How do you grip a surface that mixes oily side chains with positive charges? That is the problem posed by this site on a PadR-like family transcriptional regulator from Actinomycetes, where a helix offers tyrosine and leucine, and neighbouring strands offer tryptophan, lysine and arginine.

The target: MRGVLDPCVLALVERRESYGYELAQALDAAGLGPIQGGTLYPVLLRLQRTGLLTASWREGSAGPARKYYRLTATGAEKLRLTRADWREFTAGVAAVLGEGTTR

The starting binder, a 123-residue nanobody: EVQLVESGGGLVKPGGSLRLSCAASGFASREYETAWFRQAPGKEREFVSAIDILGLIAYARSVKGRFTISRDNAKNSLYLQMNSLRAEDTAVYYCAASKEEPQELGVETFDYWGQGTLVTVSS

Residues are numbered sequentially along each chain, without an antibody numbering scheme. Every structure here is predicted, and every binding outcome is inferred from those predictions rather than measured. Each design is made from the best so far, called the baseline, and compared with it.

## Proline 102 to valine

In the binder's CDR3 loop, Pro102 only grazes the target's Trp57 and Lys67. With valine here, is predicted binding better, worse or tied?

Better, and Val102 joins the baseline. It brushes the same two residues just as lightly, so contacts don't explain the gain. Removing proline's ring may let the backbone settle more comfortably.

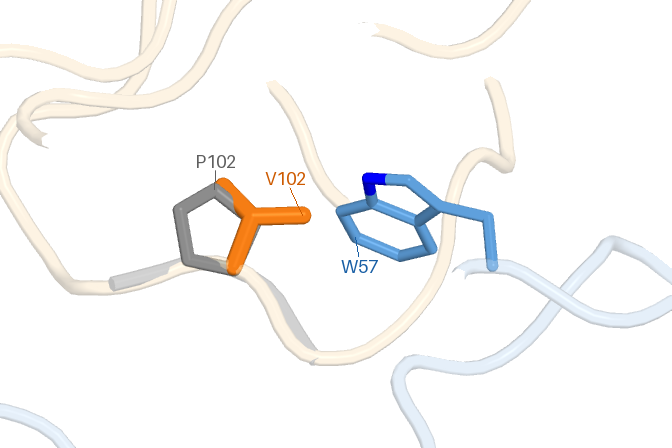
Proline 102 to valine beside Trp57, with the old side chain gray, the new one orange and the target's residues blue. These views use one predicted model apiece and draw its polar contacts as dashes; only those that persist from model to model count as bonds in the text.

## Alanine 58 to valine, glutamine 103 to leucine

Ala58 in CDR2 rests on the target's Trp57. Gln103 in CDR3 lies against target Tyr41, hydrogen-bonds to Tyr69 and pairs backbones with Lys67. Would editing both make predicted binding better or worse?

Far worse. Neither new residue can be placed reliably. Leucine cannot make glutamine's side-chain hydrogen bond, and valine may crowd the tryptophan, but either edit could be responsible.

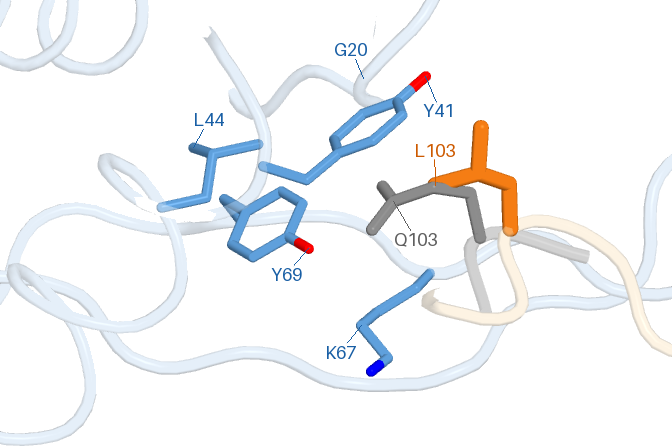
Glutamine 103 to leucine, near target Tyr41, Lys67 and Tyr69.

## Glutamate 101 to aspartate

CDR3's Glu101 leans on Tyr41 and Leu45 of the target helix and forms a salt bridge with Lys67. Does shortening it compromise predicted binding?

No, it roughly matches the baseline, which stays as it is. Asp101 keeps the bridge and the Leu45 contact but leaves Tyr41, suggesting that glutamate's contact with that ring adds little.

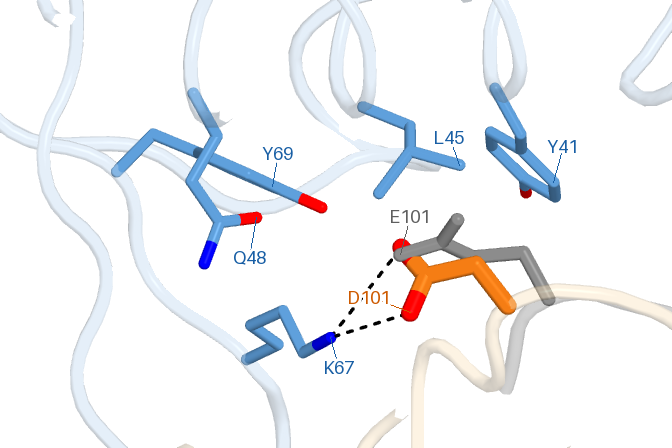
Glutamate 101 to aspartate, near target Tyr41, Leu45 and Lys67.

## Isoleucine 53 to valine, glutamate 101 to proline

Ile53 in CDR2 sits against the target's Leu45, which the binder's Glu101 also touches, along with Tyr41 and Lys67. Is this pair of edits predicted to win, lose or tie?

It wins, and both edits carry forward. Val53 still meets Leu45, while Pro101 covers Tyr41 and Leu45 without the salt bridge. A compact, nonpolar ring may suit this helix face and steady the loop, though the credit can't be divided between the edits.

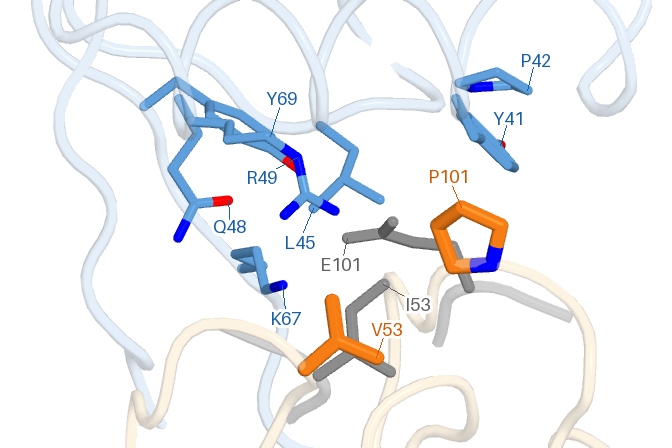
Isoleucine 53 to valine and glutamate 101 to proline, near target Tyr41, Leu45 and Lys67.

## Leucine 56 to threonine

CDR2's Leu56 lies across Ala55 and Trp57 on a target strand. Would threonine be expected to bind better or worse?

Worse. Thr56 hydrogen-bonds to the target's Gln48 but gives up both strand contacts. Even with the binder's Val102 now resting on Trp57, the polar bond apparently fails to repay the lost hydrophobic packing.

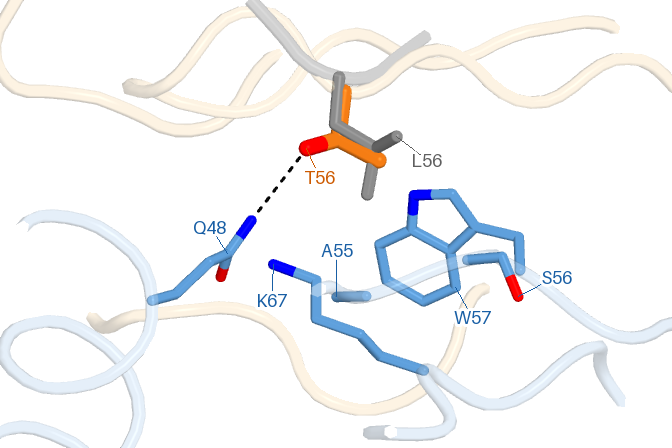
Leucine 56 to threonine, near target Gln48, Ala55 and Trp57.

## Isoleucine 57 to valine

Next door, the binder's Ile57 has only glancing contact with the target's Trp57. Does trimming it to valine hurt predicted binding?

No, it comes out about level, and the baseline keeps isoleucine. Valine's contact is equally faint, so the missing carbon probably does little at the interface.

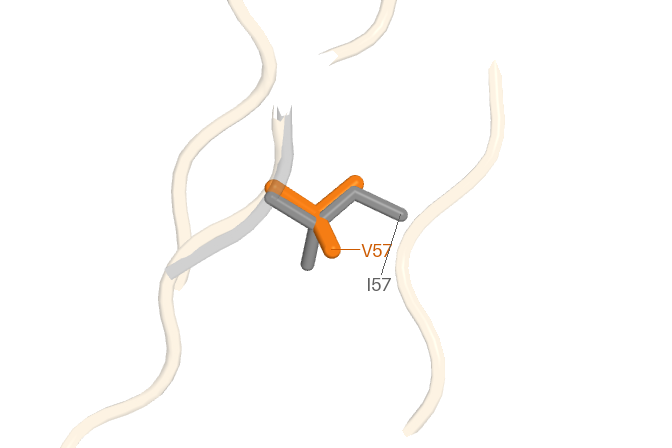
Isoleucine 57 to valine, with no target residue close enough to draw.

## Valine 102 to arginine

The binder's Val102 skims the target's Trp57 and Lys67. What is the prediction for arginine: better, worse or a tie?

Far worse. Arg102 hardly engages those residues either, although the binder's Glu33 gains a salt bridge to Lys67. The contacts offer no clear cause, but a bulky positive side chain may be unwelcome near that lysine.

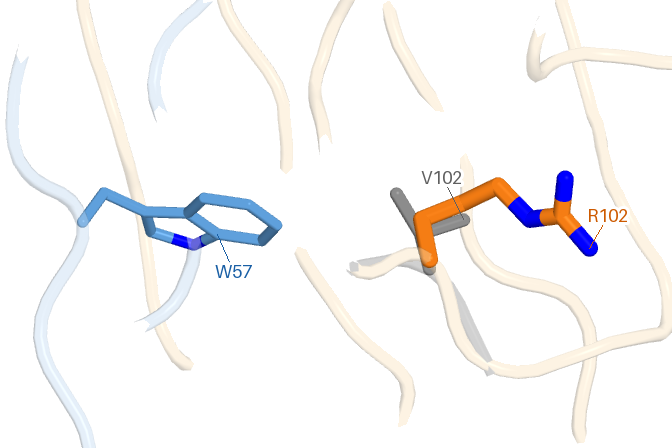
Valine 102 to arginine, beside target Trp57.

## Glutamate 104 to arginine

Glu104 in CDR3 lies against the target's Pro64 and Arg66, forming a salt bridge with the latter. Would reversing its charge strengthen or weaken modelled binding?

Neither; it is about the same, and glutamate stays. Arg104 rests against Arg66 despite their like charges. Perhaps water screens this spot, making both attraction and repulsion modest.

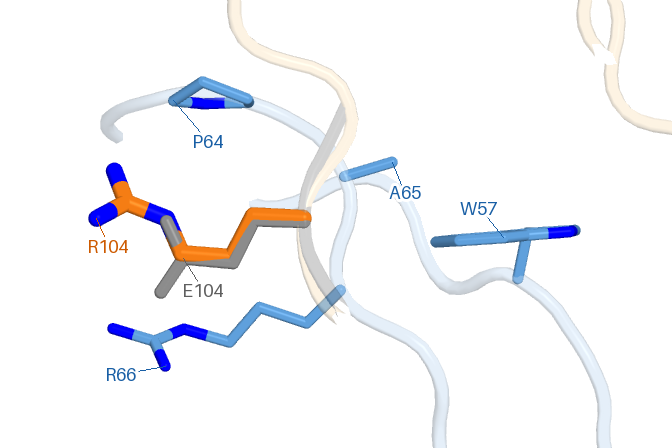
Glutamate 104 to arginine, near target Pro64 and Arg66.

## Threonine 34 to methionine, glycine 106 to proline

Thr34 in CDR1 has no consistent target contact, and Gly106 in CDR3 just brushes the target's Pro64. Do these edits compromise predicted binding?

Yes, severely. Neither new residue holds a target contact. The binder's Pro101 loses Tyr41, although its Leu56 gains target Ser56 and its Val102 adds a backbone hydrogen bond to Lys67. Proline may distort the loop, or methionine may disturb the fold supporting it.

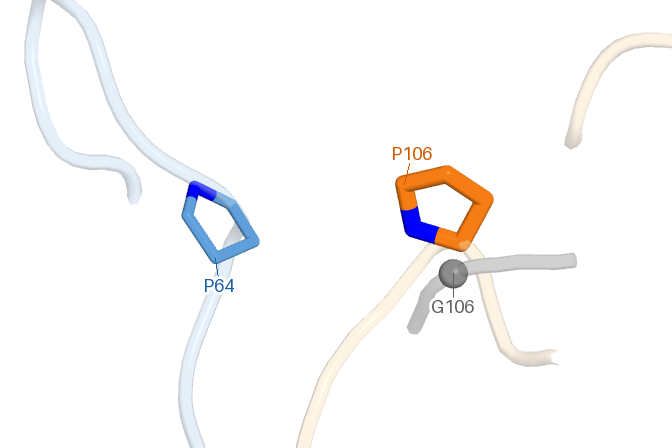
Glycine 106 to proline, beside target Pro64.

## Tyrosine 59 to arginine, glutamate 104 to aspartate

CDR2's Tyr59 makes no lasting target contact, while Glu104 touches the target's Pro64 and bridges to Arg66. Is the edited pair computed to be better, worse or tied?

Tied, so neither edit is kept. Arg59 scarcely reaches target Glu59, and Asp104 retains the packing without the bridge. Elsewhere, binder Glu33, Val102 and Gln103 gain contacts with target Lys67, Trp57 and Tyr69, respectively. Again, the Arg66 bridge looks dispensable.

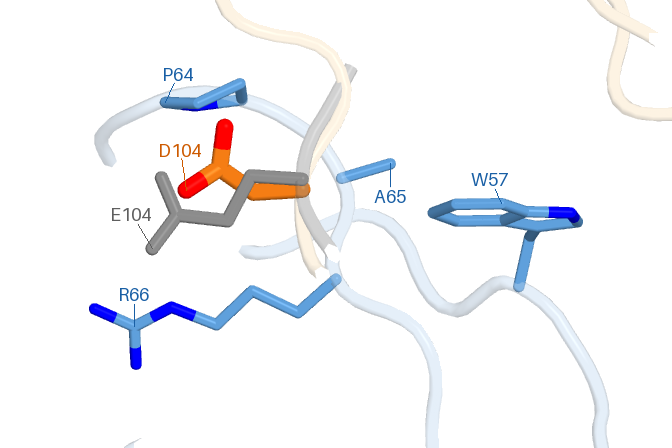
Glutamate 104 to aspartate, near target Pro64 and Arg66.

## Proline 101 to tryptophan

The binder's Pro101 nestles against target Tyr41 and Leu45. Would a much larger ring be expected to bind better or worse?

Worse. Trp101 keeps both contacts, adds Gln48 and Lys67, and hydrogen-bonds to Tyr69, but the binder's Val53 loses Leu45. Displacing a neighbour and giving up proline's rigidity may cost more than the extra contacts earn.

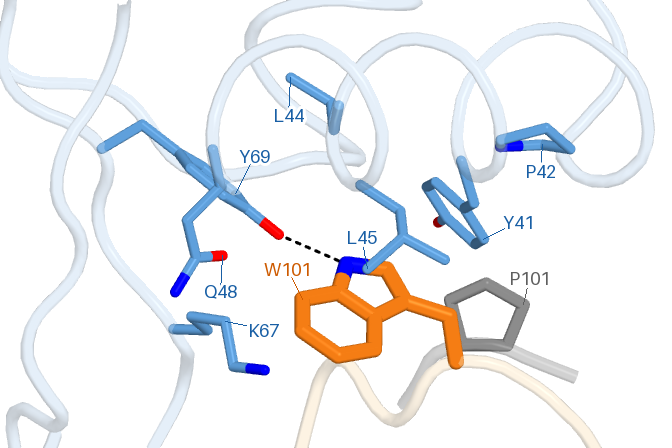
Proline 101 to tryptophan, near target Tyr41, Leu45, Gln48, Lys67 and Tyr69.

## Leucine 56 to tyrosine

Back in CDR2, Leu56 covers the target's Ala55 and Trp57. Does tyrosine here weaken predicted binding?

Yes. Tyr56 keeps Ala55 and hydrogen-bonds to target Thr54, but loses Trp57, which the binder's Val102 picks up. As with threonine, trading this position's tryptophan contact for a hydrogen bond seems a poor exchange.

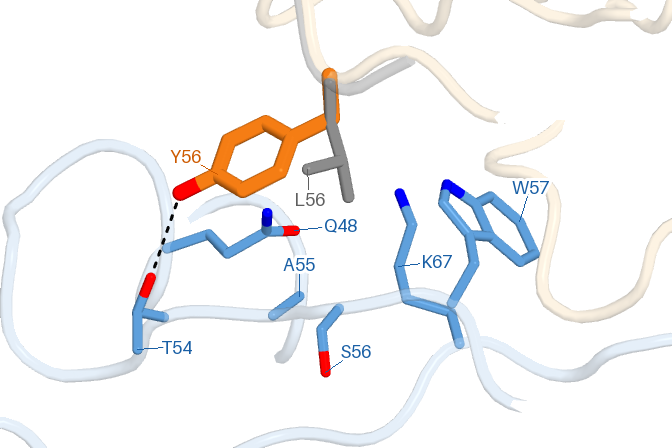
Leucine 56 to tyrosine, near target Thr54, Ala55 and Trp57.

## Proline 101 to tyrosine, valine 102 to proline

In CDR3, Pro101 rests on target Tyr41 and Leu45, and Val102 grazes Trp57 and Lys67. With tyrosine at 101 and proline restored at 102, is the prediction better, worse or level?

Worse. Tyr101 keeps Leu45 and hydrogen-bonds to Gln48 and Lys67 but loses Tyr41, while Pro102 remains peripheral. Undoing the earlier gain at 102 plausibly contributes, as may the bulk at 101.

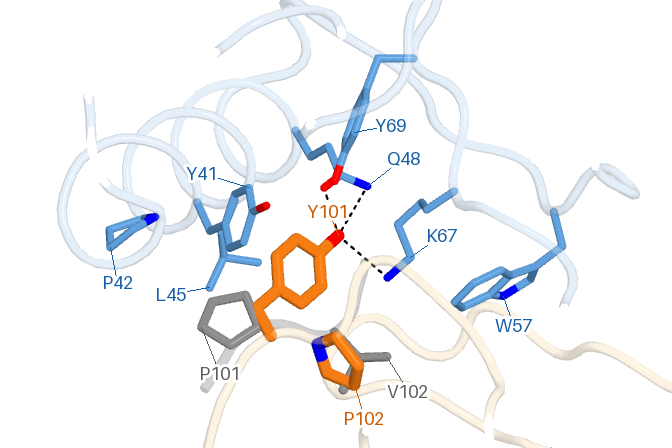
Proline 101 to tyrosine and valine 102 to proline, near target Tyr41, Leu45, Gln48, Trp57 and Lys67.

## Aspartate 52 to asparagine, valine 53 to isoleucine

In CDR2, Asp52 forms a salt bridge with the target's Lys67, and Val53 meets its Leu45. Would these edits raise or lower predicted affinity?

They lower it sharply. Neutral Asn52 only brushes Gln48 and Lys67, while Ile53 keeps Leu45. The binder's Pro101 loses Tyr41, though Val102 gains contacts with Trp57 and Lys67. The lost charge pair is the likeliest cause, since earlier baselines accommodate isoleucine, but neither edit is tested alone.

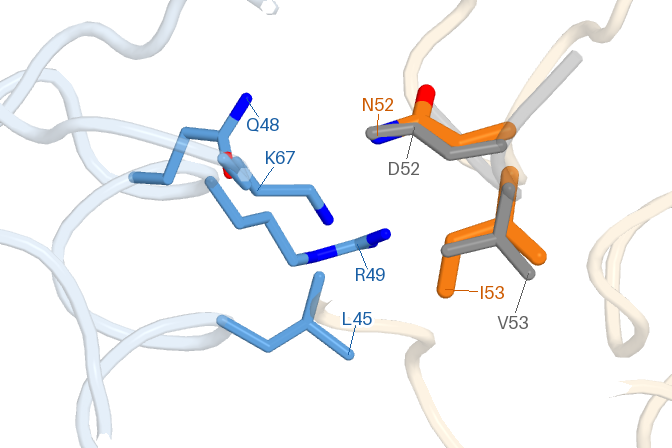
Aspartate 52 to asparagine and valine 53 to isoleucine, near target Leu45, Gln48 and Lys67.

## Leucine 54 to glutamine

CDR2's Leu54 lies along the target helix, against Leu45, Gln48 and Arg49. Does glutamine compromise modelled binding?

It does. Gln54 touches the same three residues, so the difference is probably chemical: an amide pays more than leucine does to shed water against a hydrocarbon surface.

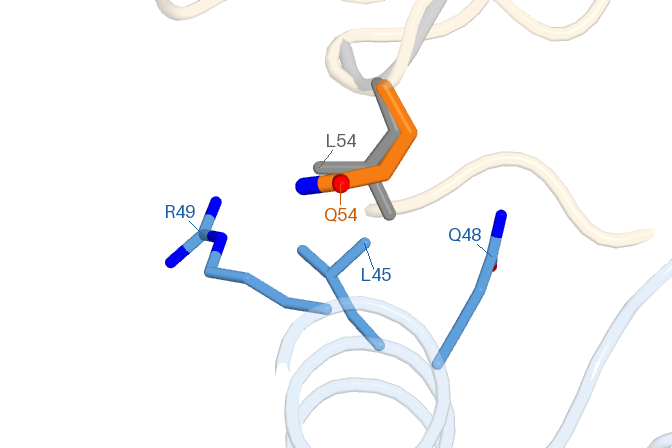
Leucine 54 to glutamine, near target Leu45, Gln48 and Arg49.

## Glutamate 33 to aspartate

Glu33 in CDR1 only just reaches the target's Lys67. Is the shorter acid predicted to do better, do worse or tie?

Better, and it enters the baseline. Asp33 has no persistent target contact, so the contacts leave this gain unexplained.

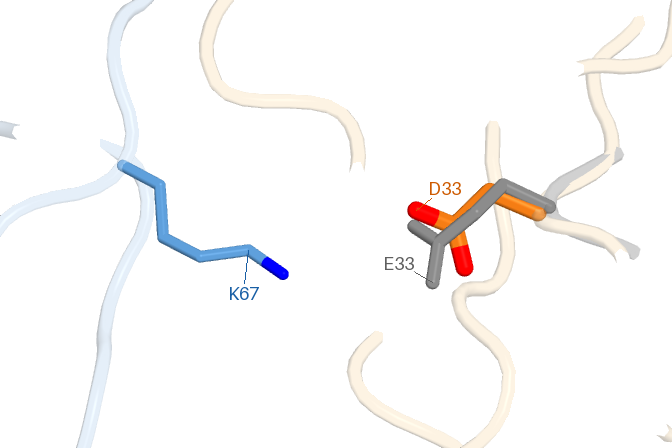
Glutamate 33 to aspartate, with target Lys67.

## What the predictions favor

The best design carries four edits: glutamate 33 to aspartate, isoleucine 53 to valine, glutamate 101 to proline and proline 102 to valine. It is predicted to bind far better than the start, with a confidently modelled interface.

Its sequence: EVQLVESGGGLVKPGGSLRLSCAASGFASREYDTAWFRQAPGKEREFVSAIDVLGLIAYARSVKGRFTISRDNAKNSLYLQMNSLRAEDTAVYYCAASKEPVQELGVETFDYWGQGTLVTVSS

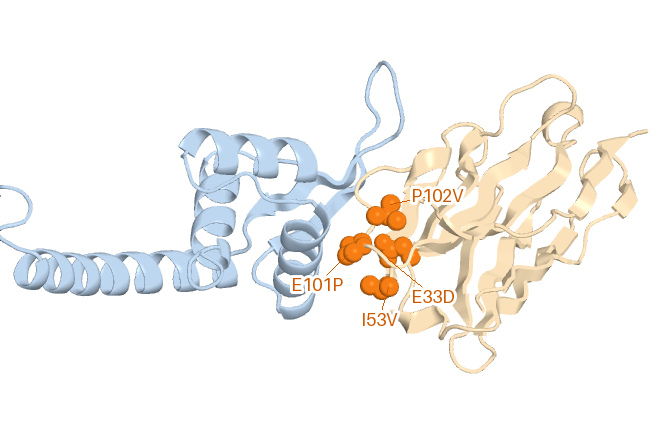
The whole final complex, with the target pale blue, the binder pale orange and the side chains that differ from the start as orange spheres.

The predictions favor nonpolar side chains of modest size over the target's oily patches. Binder Val53, Leu54 and Pro101 gather around target Leu45, while binder Leu56, Ala58 and Leu105 cover target Trp57. In CDR3, Gln103 and Leu105 pair backbones with the target's Lys67 and Ala65, and Gln103 also hydrogen-bonds to Tyr69. Binder Glu100 adds packing against Tyr41, and framework Arg61 bridges to target Glu59.

Salt bridges appear unequal. An acid at binder position 52, facing Lys67, looks worth keeping, whereas position 104 tolerates either charge. At the binder's margins, the predictions prefer valine at 102 and aspartate at 33.

They disfavor polar replacements for the leucines at 54 and 56, large aromatics at 101 and arginine at 102. The paired edits at 58 and 103, and at 34 and 106, also argue for leaving those positions alone. In these models, an extra hydrogen bond tends to be poor compensation for disturbed hydrophobic packing.